# A helical minibinder on the strands of a Dyadobacter protein

The chemical problem here is to cover a mixed surface. Exposed strands and their neighboring loops present aromatic and aliphatic side chains among amides and charges, so a binder must bury nonpolar groups without stranding polar ones. The target is a SMODS-associated and fused to various effectors domain-containing protein from Dyadobacter, possibly a single domain of it, and the binder has 66 residues in two helices.

Target: MGQPHYKIEYSIARKAYLFVSQGRHGCVDKVVTFQLIGNDIYNLAFGDWKRDDIEFDDLVVTDNGDMEMVLSTVIEITKMFLAANPDVYVYFTGSTAARTRLYQIIIGNISEIVVGQYDVWGELEGHWVPFEKNVNYEAFLVSKSL

Starting binder: ERIVSAESDRDREFLEAVIAFLAAQLRFNYERLKRASNDRQREILELVIESAVRMMAEFIELYRRQ

Structure prediction before any mutation:
Amino acid sequence: MGQPHYKIEYSIARKAYLFVSQGRHGCVDKVVTFQLIGNDIYNLAFGDWKRDDIEFDDLVVTDNGDMEMVLSTVIEITKMFLAANPDVYVYFTGSTAARTRLYQIIIGNISEIVVGQYDVWGELEGHWVPFEKNVNYEAFLVSKSL
Amino acid sequence: ERIVSAESDRDREFLEAVIAFLAAQLRFNYERLKRASNDRQREILELVIESAVRMMAEFIELYRRQ
């Protein structure tokens, strides 16, 4: 049934989450946030955190060798967020075009699993259209289906 | 889930992580805003930056009460 994911260790008001990635660089703390940016639209952002390194890097995506596990965990967190907030939209995009293309591929790979439960949209030239595989979108929007 | 006597220490560490992440996101998105080439991207980045400031202020206040 869905992909394996890391244990989600903390949540504050269901707007910020933490989990620990474990791979070639050891344990890397990951933070996931949902930031209100409009009428019931939340920006999803996630990244590494280290005390002595304040550089944001959605290469976070720093390759700890566990990309699939990390993204599966972010997906599970997003499902938890939407279950707690059923009438909202989650907006996200990558820090680079390459990262945004990665997200398109991953969404395409899980689309059959999420059909009927979630609606996914991609942005093309300022317009939102239903998600289709193999299209290079600028951003994504996801909501719980009615 | 792992609720123990050290819960406040973990909450403090978690808040530190989120605050640091939001600060890094602010710097990153401000640089993206300078290079934004279309009005829609610029508008979204401004909203994300504003939201990060609000969320950071909230979490800083929670942190100070720890």
């Amino acid at each position: 049934m869905g992909q394996p994911h890391y244990k989600i260790e903390y949540s504050i008001a269901r707007k910020a989450y933490l989990f620990v990635s474990q791979g070639r660089h050891g344990c890397v703390d990951k933070v996931v946030t949902f930031q209100l940016i409009g009428n019931d639209i939340y920006n999803l952002a996630f990244g590494d955190w280290k005390r002595d390194d304040i550089e944001f890097d959605d290469l976070v995506v720093t390759d700890n060798g566990d990309m699939e596990m990390v993204l599966s965990t972010v997906i599970e967190i997003t499902k938890m967020f939407l279950a707690a907030n059923p009438d909202v939209y989650v907006y996200f995009t990558g820090s680079t075009a390459a990262r945004t293309r990665l997200y398109q591929i991953i969404i395409g790979n899980i689309s059959e699993i999420v059909v009927g439960q979630y609606d996914v949209w991609g942005e093309l030239e300022g317009h939102w259209v239903p998600f289709e595989k193999n299209v290079n979108y600028e951003a994504f929007l996801v909501s719980k289906s009615l | 889930e792992r609720i123990v006597s050290a819960e406040s220490d973990r909450d403090r560490e978690f808040l530190e992580a989120v605050i640091a992440f939001l600060a890094a996101q602010l710097r990153f998105n401000y640089e993206r805003l300078k290079r934004a080439s279309n009005d829609r991207q610029r508008e979204i980045l401004e909203l994300v930056i504003e939201s990060a400031v609000r969320m950071m202020a909230e979490f800083i206040e929670l942190y100070r009460r720890q």

All structures and binding effects here are computed, and none is tested by experiment. Each variant makes replacements in the running best, initially the starting binder, and is compared with it.

## The central strands and their flanks

The first variant combines R2G, F21L and I44K. Binder R2 has no steady contact, F21 in helix 1 lies across target V31, T33, A45, F46, G47 and F56, and I44 in helix 2 rests on target Y91. The combination appears severely detrimental to predicted binding and is dropped. No reliable pose emerges. Losing a broad ring and putting a charge against target Y91 are both plausible causes.

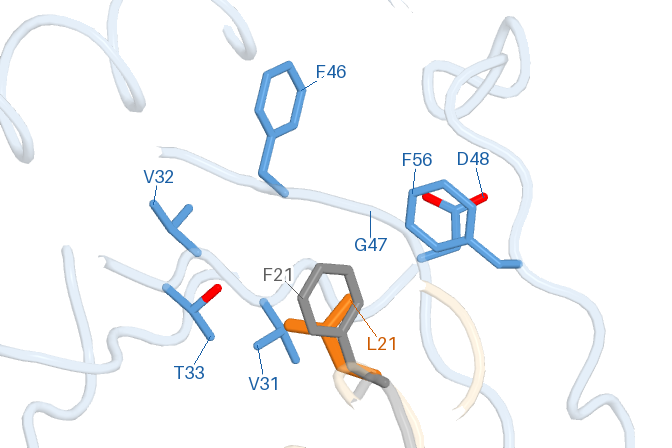
F21L near target T33, F46, G47 and F56, overlaid on the earlier pose, with the old side chain gray, the new one orange and target residues blue. Dashes in these pictures mark polar contacts in a single prediction; the discussion ignores those that don't recur across predictions.

Next come L22E, R27A and E58R. Binder L22 grazes target Q35, R27 leans on target I54, and E58 forms a salt bridge with target K15. Modeled against the target, this variant shows a large loss in affinity and is discarded. Its placement is uncertain. The charge reversal opposite target K15 is one suspect among the three replacements.

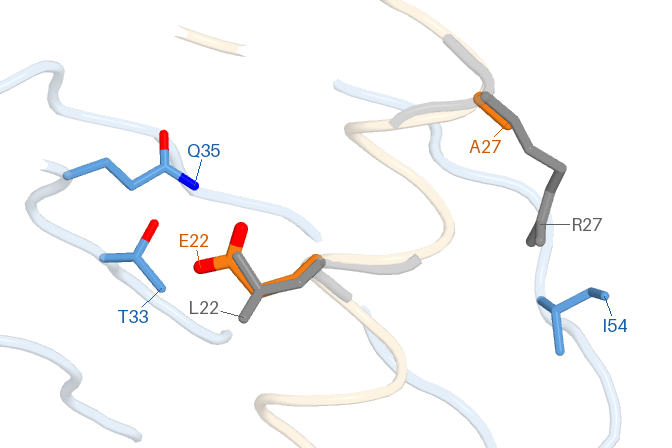
L22E and R27A near target T33, Q35 and I54, overlaid on the earlier pose.

E58K alone changes the helix 2 glutamate that pairs with target K15. Predicted binding after E58K is weaker, so glutamate stays. The model again finds no dependable pose. Both lysine and arginine would turn an attraction into a repulsion, which suggests that this spot wants negative charge.

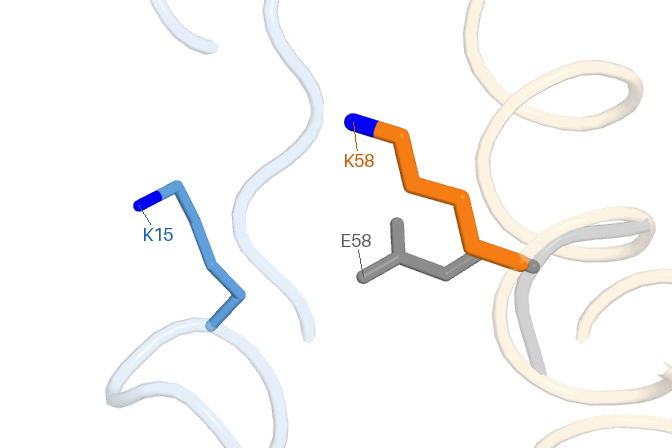
E58K beside target K15.

F28E and S51G arrive together. Binder F28 in helix 1 contacts target F56 and S95, while S51 in helix 2 sits against target Q35 and hydrogen-bonds to the backbone of target L36. This form is predicted to grip the target more tightly and becomes the running best. E28 has no steady partner, G51 only brushes target Q35, L36 and I37, and binder L47 loses contact with target I37. These losses do not explain the gain, and neither replacement can be credited separately.

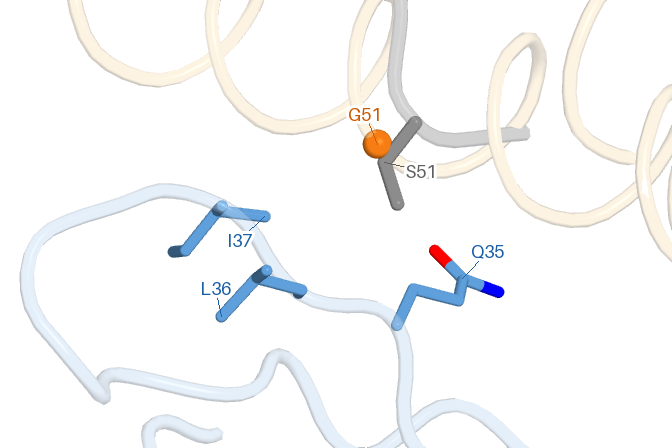
S51G beside target Q35, L36 and I37.

F59M replaces a helix 2 ring that rests on target I12 and A16. In silico, it should not appreciably alter affinity, and F59 is retained. Methionine makes only light contact with target I12 and A13, so close aromatic packing here seems dispensable.

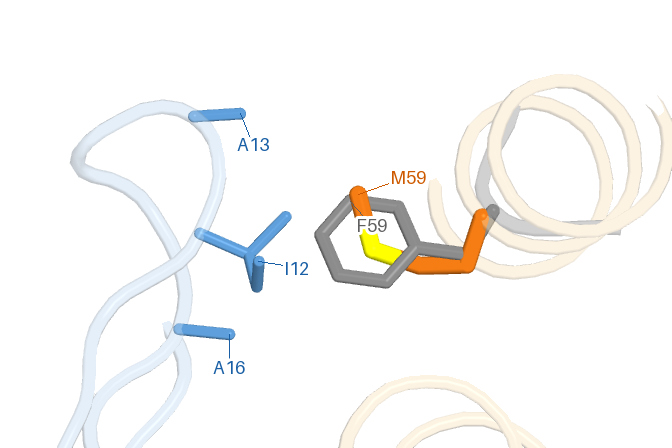
F59M near target I12, A13 and A16.

## Around target W49, T33 and Q35

A20V, R40Q and M55L form the next variant. Binder A20 touches target W49, R40 meets target G126 and forms a salt bridge with target E123, and M55 spans target K15, A16, T33 and Q35. With these replacements, the modeled association seems to deteriorate, and none is kept. V20 has no steady contact, Q40 barely reaches target E123, and L55 keeps its predecessor's partners except target A16. The lost ion pair may matter, but so may the reduced packing.

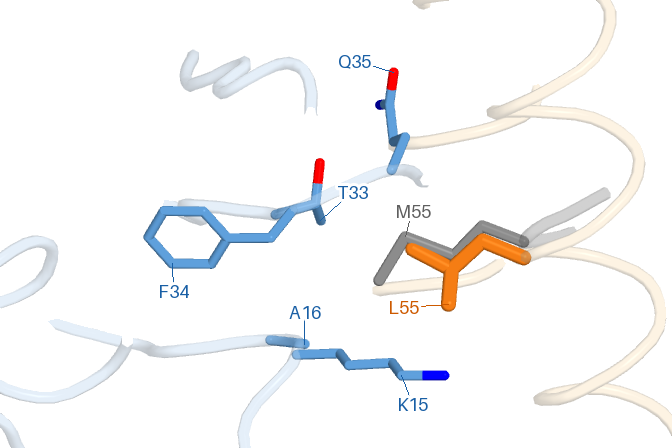
M55L among target K15, A16, T33 and Q35.

E13D shortens a helix 1 acid that forms a salt bridge with target R51. It appears inconsequential for predicted binding and is not adopted. Aspartate loses the bridge and just grazes target W49, suggesting that this ion pair contributes little, perhaps because water screens it.

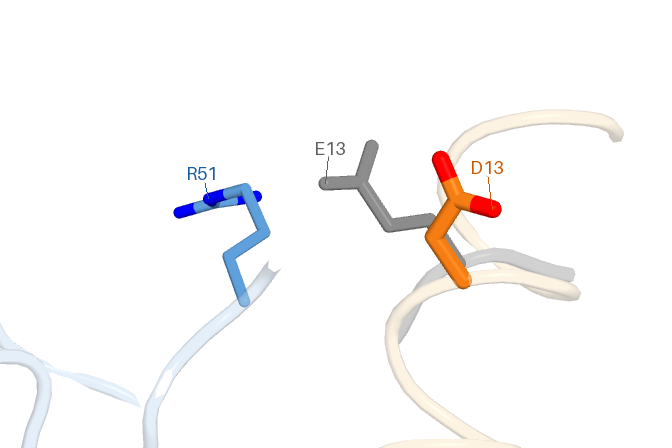
E13D near target R51.

F21I comes with M55Q. Binder F21 covers the patch around target F46 and G47, and M55 extends over target K15, A16, T33 and Q35. The computed result is a large loss in affinity, and the pair is rejected. No trustworthy pose remains. Isoleucine lacks a flat aromatic face and glutamine is more polar than methionine, so either could disrupt the packing.

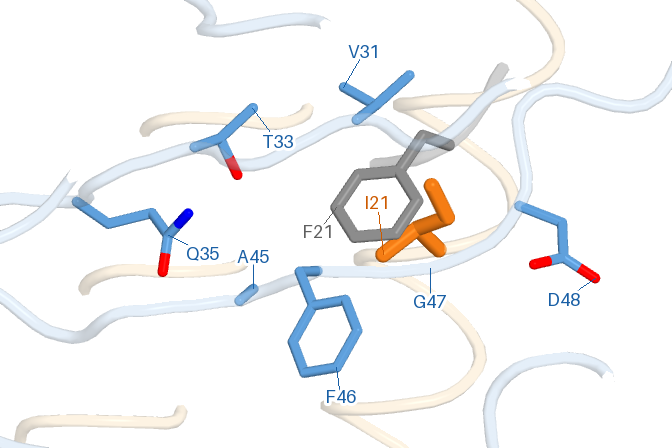
F21I near target V31, T33, A45, F46 and G47.

A52L enlarges a helix 2 residue that scarcely reaches target Q35. Binding after A52L is predicted to be stronger, and it joins the running best. Leucine settles against target Q35, while binder Q25 gains contact with target A45 and binder V48 with target I37. A longer side chain probably fills space that alanine leaves open.

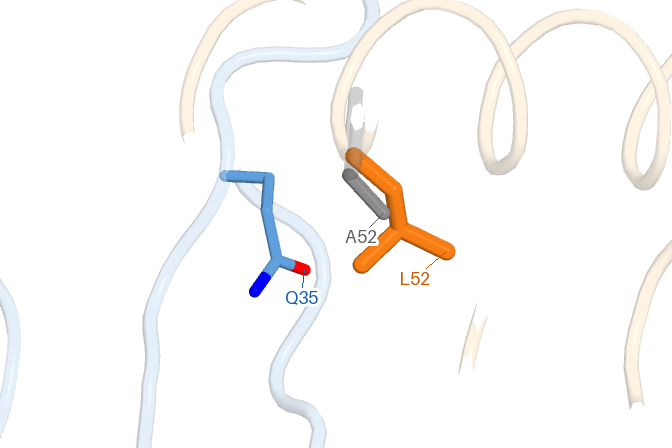
A52L beside target Q35.

M55H alone replaces the methionine now lying on target K15, T33 and Q35. This form is expected to grip the target far less tightly, so M55 stays. Histidine touches target T33 and hydrogen-bonds to target Q35, but loses target K15, and the pose shifts. Binder R40 gains a hydrogen bond to the target G126 backbone, while binder R10 leaves target Y10 and binder F14 leaves target I12 and Y17. A rigid polar ring apparently fits poorly where a flexible nonpolar chain lies, and new hydrogen bonds do not compensate.

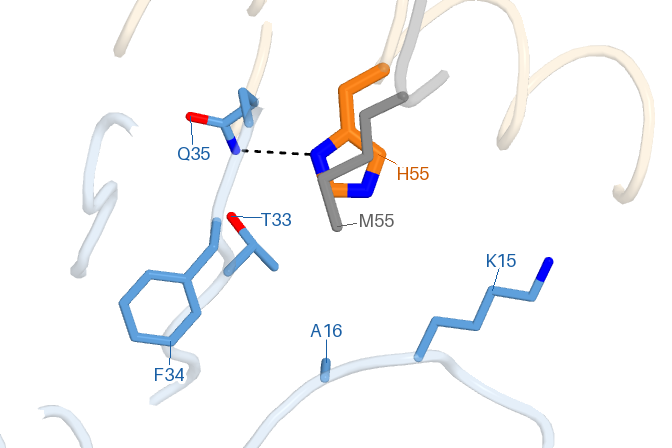
M55H among target K15, T33 and Q35.

A17V adds branching to a helix 1 residue resting on target W49. In silico, affinity should stay about level, and alanine is kept. Valine meets the same tryptophan, and binder D11 picks up contact with target I12. There seems to be room for the extra methyl groups but little reward.

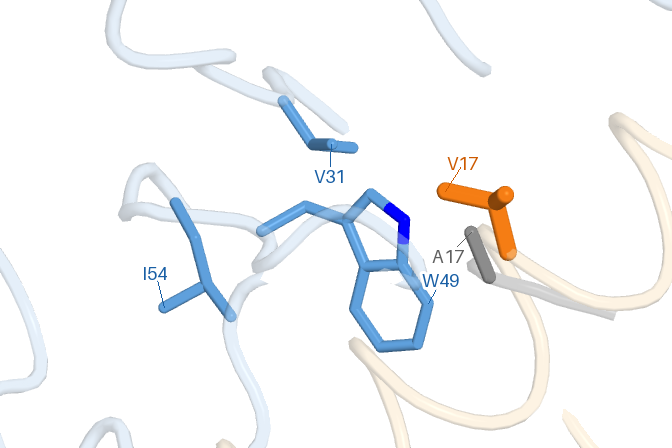
A17V near target V31, W49 and I54.

## Helix 2 and the binder's termini

E1S, Q41R and L52Q are made together. Binder E1 at the N-terminus and Q41 in helix 2 have no steady contacts, while L52 lies against target Q35. With these replacements, the predicted association seems to improve, and all three enter the running best. S1 remains free, R41 forms salt bridges with target E123 and E138, and Q52 adds a hydrogen bond to its packing on target Q35. Binder L22 also meets target Q35, while binder Q25 leaves target A45. Complementary charge and an amide with leucine-like reach are both plausible contributors, though neither is isolated.

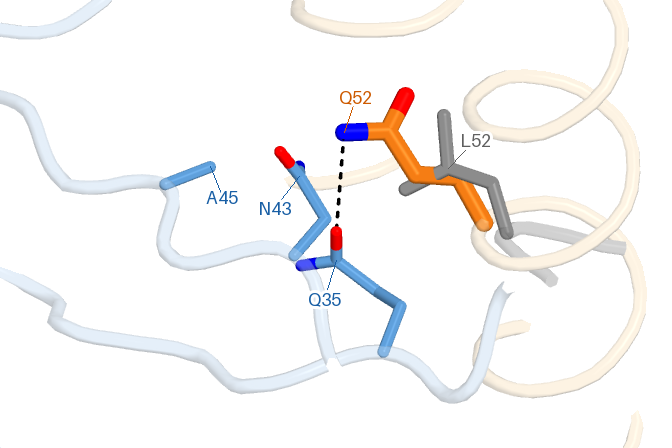
L52Q near target Q35, N43 and A45.

I3F and S5G alter the binder's N-terminal loop, where neither original residue holds a steady contact. The pair appears inconsequential for computed binding and is left out. F3 reaches target L18 and W49, G5 stays free, and binder R2 forms a salt bridge with target D29. The cost of ordering a flexible tail may offset these contacts.

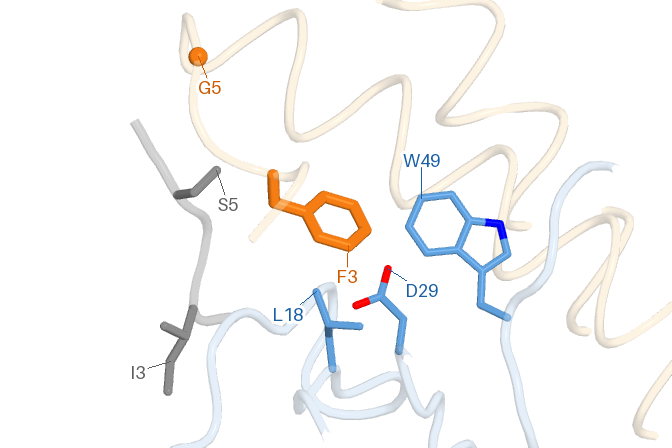
I3F and S5G near target L18, D29 and W49, with the old binder overlaid on the new pose.

I3F returns with A24G and Q66V. Binder I3 and the C-terminal Q66 have no steady partners, and A24 in helix 1 touches target F56. Modeling shows essentially no change in affinity, and the running best stands. Neither F3 nor V66 engages the target, and G24 only skims target F56. The alanine methyl group seems to be a minor contributor.

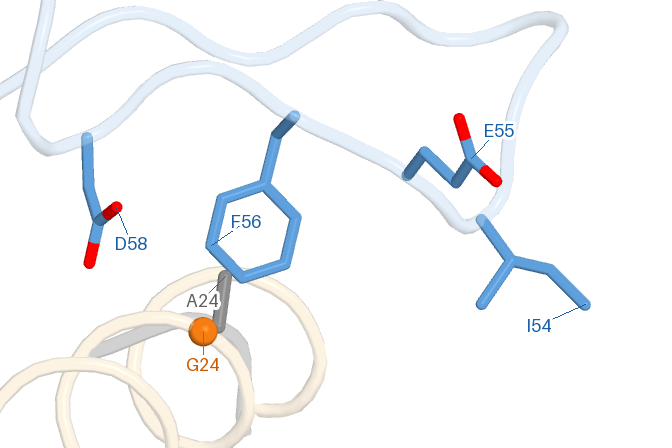
A24G near target I54, E55 and F56.

V48I extends a helix 2 side chain seated on target I37 and N43. Predicted binding is about the same, so valine remains. Isoleucine keeps both partners, suggesting that either branched residue covers this patch adequately.

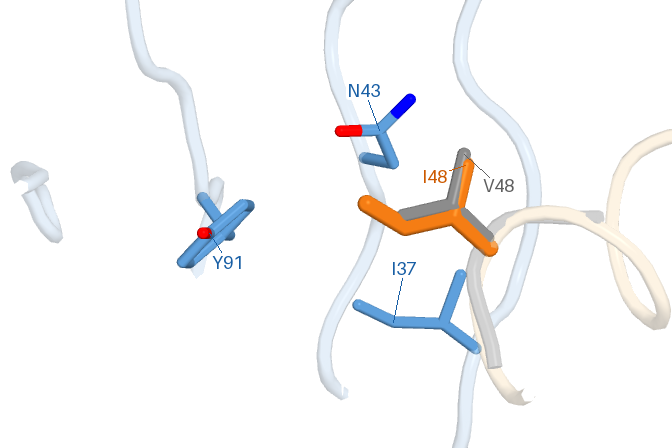
V48I among target I37, N43 and Y91.

I3F and A24G are next paired with L62Y. Of the original residues, only binder A24 has a steady contact, with target F56. This form is predicted to grip about as tightly and is not carried forward. Y62, in helix 2, reaches target I12, G24 again skims target F56, and F3 stays free. A small gain and a small loss may cancel, or both may be negligible.

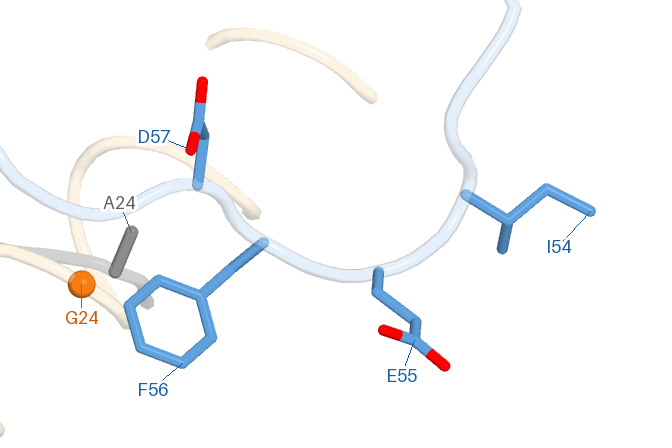
A24G near target I54, F56 and D57.

## The packing faces of both helices

F21A, L22I and R27K all fall in helix 1. Binder F21 now covers target T33, A45, F46 and G47, L22 contacts target Q35, and R27 has no steady partner. In silico, the set should sharply lower affinity, and it is discarded. The binder cannot be placed with confidence. Every variant lacking F21 fares this way, which suggests that the ring is an anchor, although it is never replaced alone.

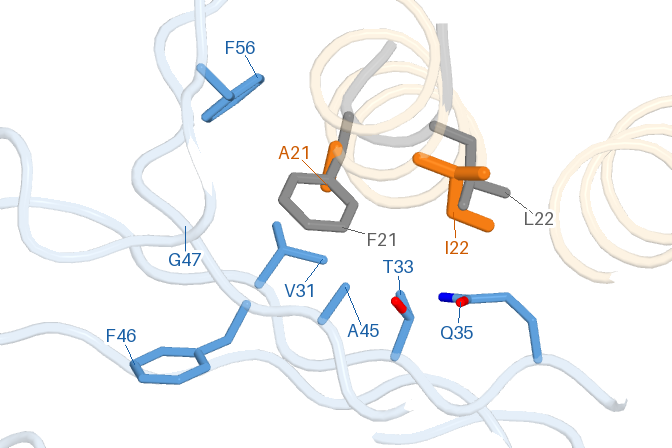
F21A and L22I near target T33, Q35, F46 and G47, overlaid on the earlier pose.

D11Q accompanies I44M. Binder D11 hydrogen-bonds to target Y10, and I44 rests on target Y91. With this pair, the modeled association seems to hold, and the running best is unchanged. Q11 loses the hydrogen bond, while M44 still meets target Y91. The bond looks expendable, and the tyrosine seems to accept either nonpolar chain.

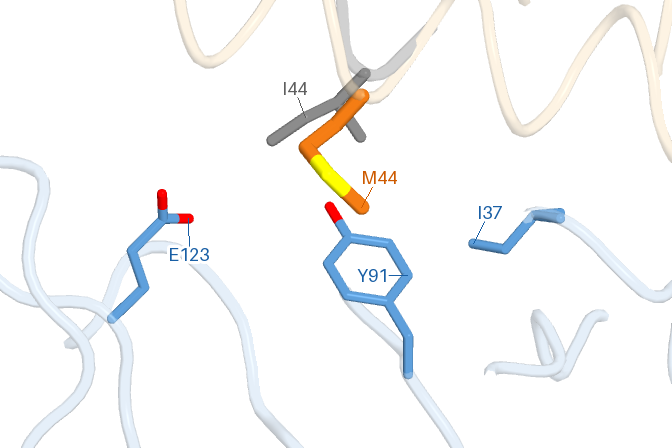
I44M near target I37, Y91 and E123.

Another variant combines E13D, A17I and M55R. In the running best, binder E13 and A17 both touch target W49, and M55 lies on target K15, T33 and Q35. The combination appears severely detrimental to predicted binding and is rejected. No credible pose results. Since E13D is tolerated earlier, suspicion falls on arginine's charge beside target K15, though the bulk of I17 could contribute.

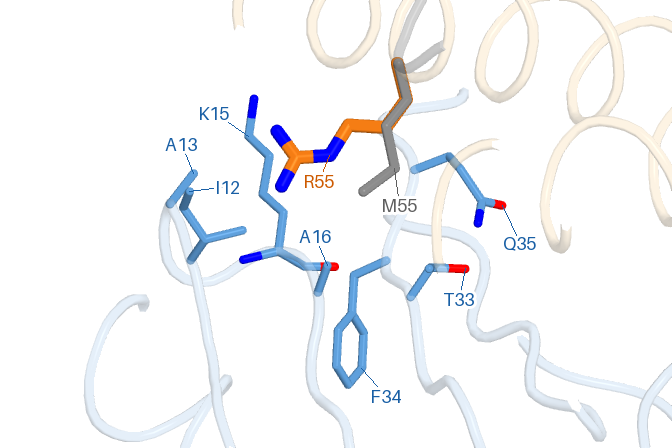
M55R near target K15, A16, T33 and Q35, overlaid on the earlier pose.

## What the target wants

The best design overall carries E1S, F28E, Q41R, S51G and A52Q, the last reached by way of leucine. Its modeled interface is confident, and it is predicted to bind far better than the starting binder.

Final binder: SRIVSAESDRDREFLEAVIAFLAAQLRENYERLKRASNDRRREILELVIEGQVRMMAEFIELYRRQ

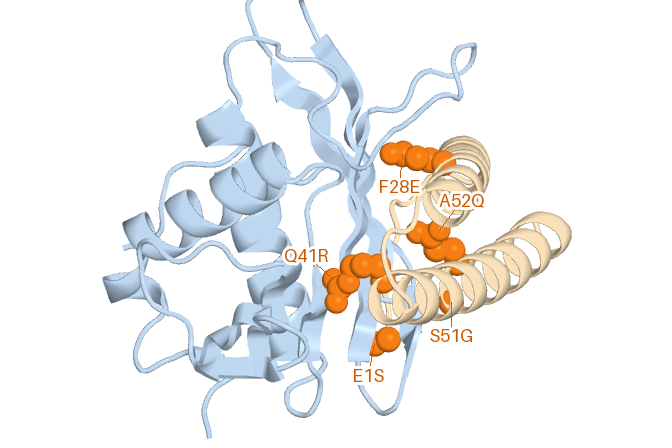
The whole final complex, with the target pale blue, the binder pale orange and side chains that differ from the start as orange spheres.

The predictions favor a nonpolar center with matched charges at its edges. In helix 1, they support keeping aromatic F21 over target T33, A45, F46 and G47. Binder F14 also packs broadly, from target Y10 to L18, but is never varied. In helix 2, position 55 does best as flexible methionine, position 52 favors leucine or glutamine long enough to reach target Q35, and positions 44 and 48 accept medium nonpolar chains against target Y91 and I37.

At the edges, the models favor an acid at binder position 58 facing target K15 and, less certainly, arginines at 40 and 41 facing target E123 and E138. Binder E28 and G51 are favored only as a pair, and E28 ends up near the like charge of target D57, so it offers no general rule. Extra contacts from the binder's N-terminal loop bring no predicted benefit. The changes to avoid are shrinking F21, putting a polar or charged side chain at 55, and placing positive charge at 58.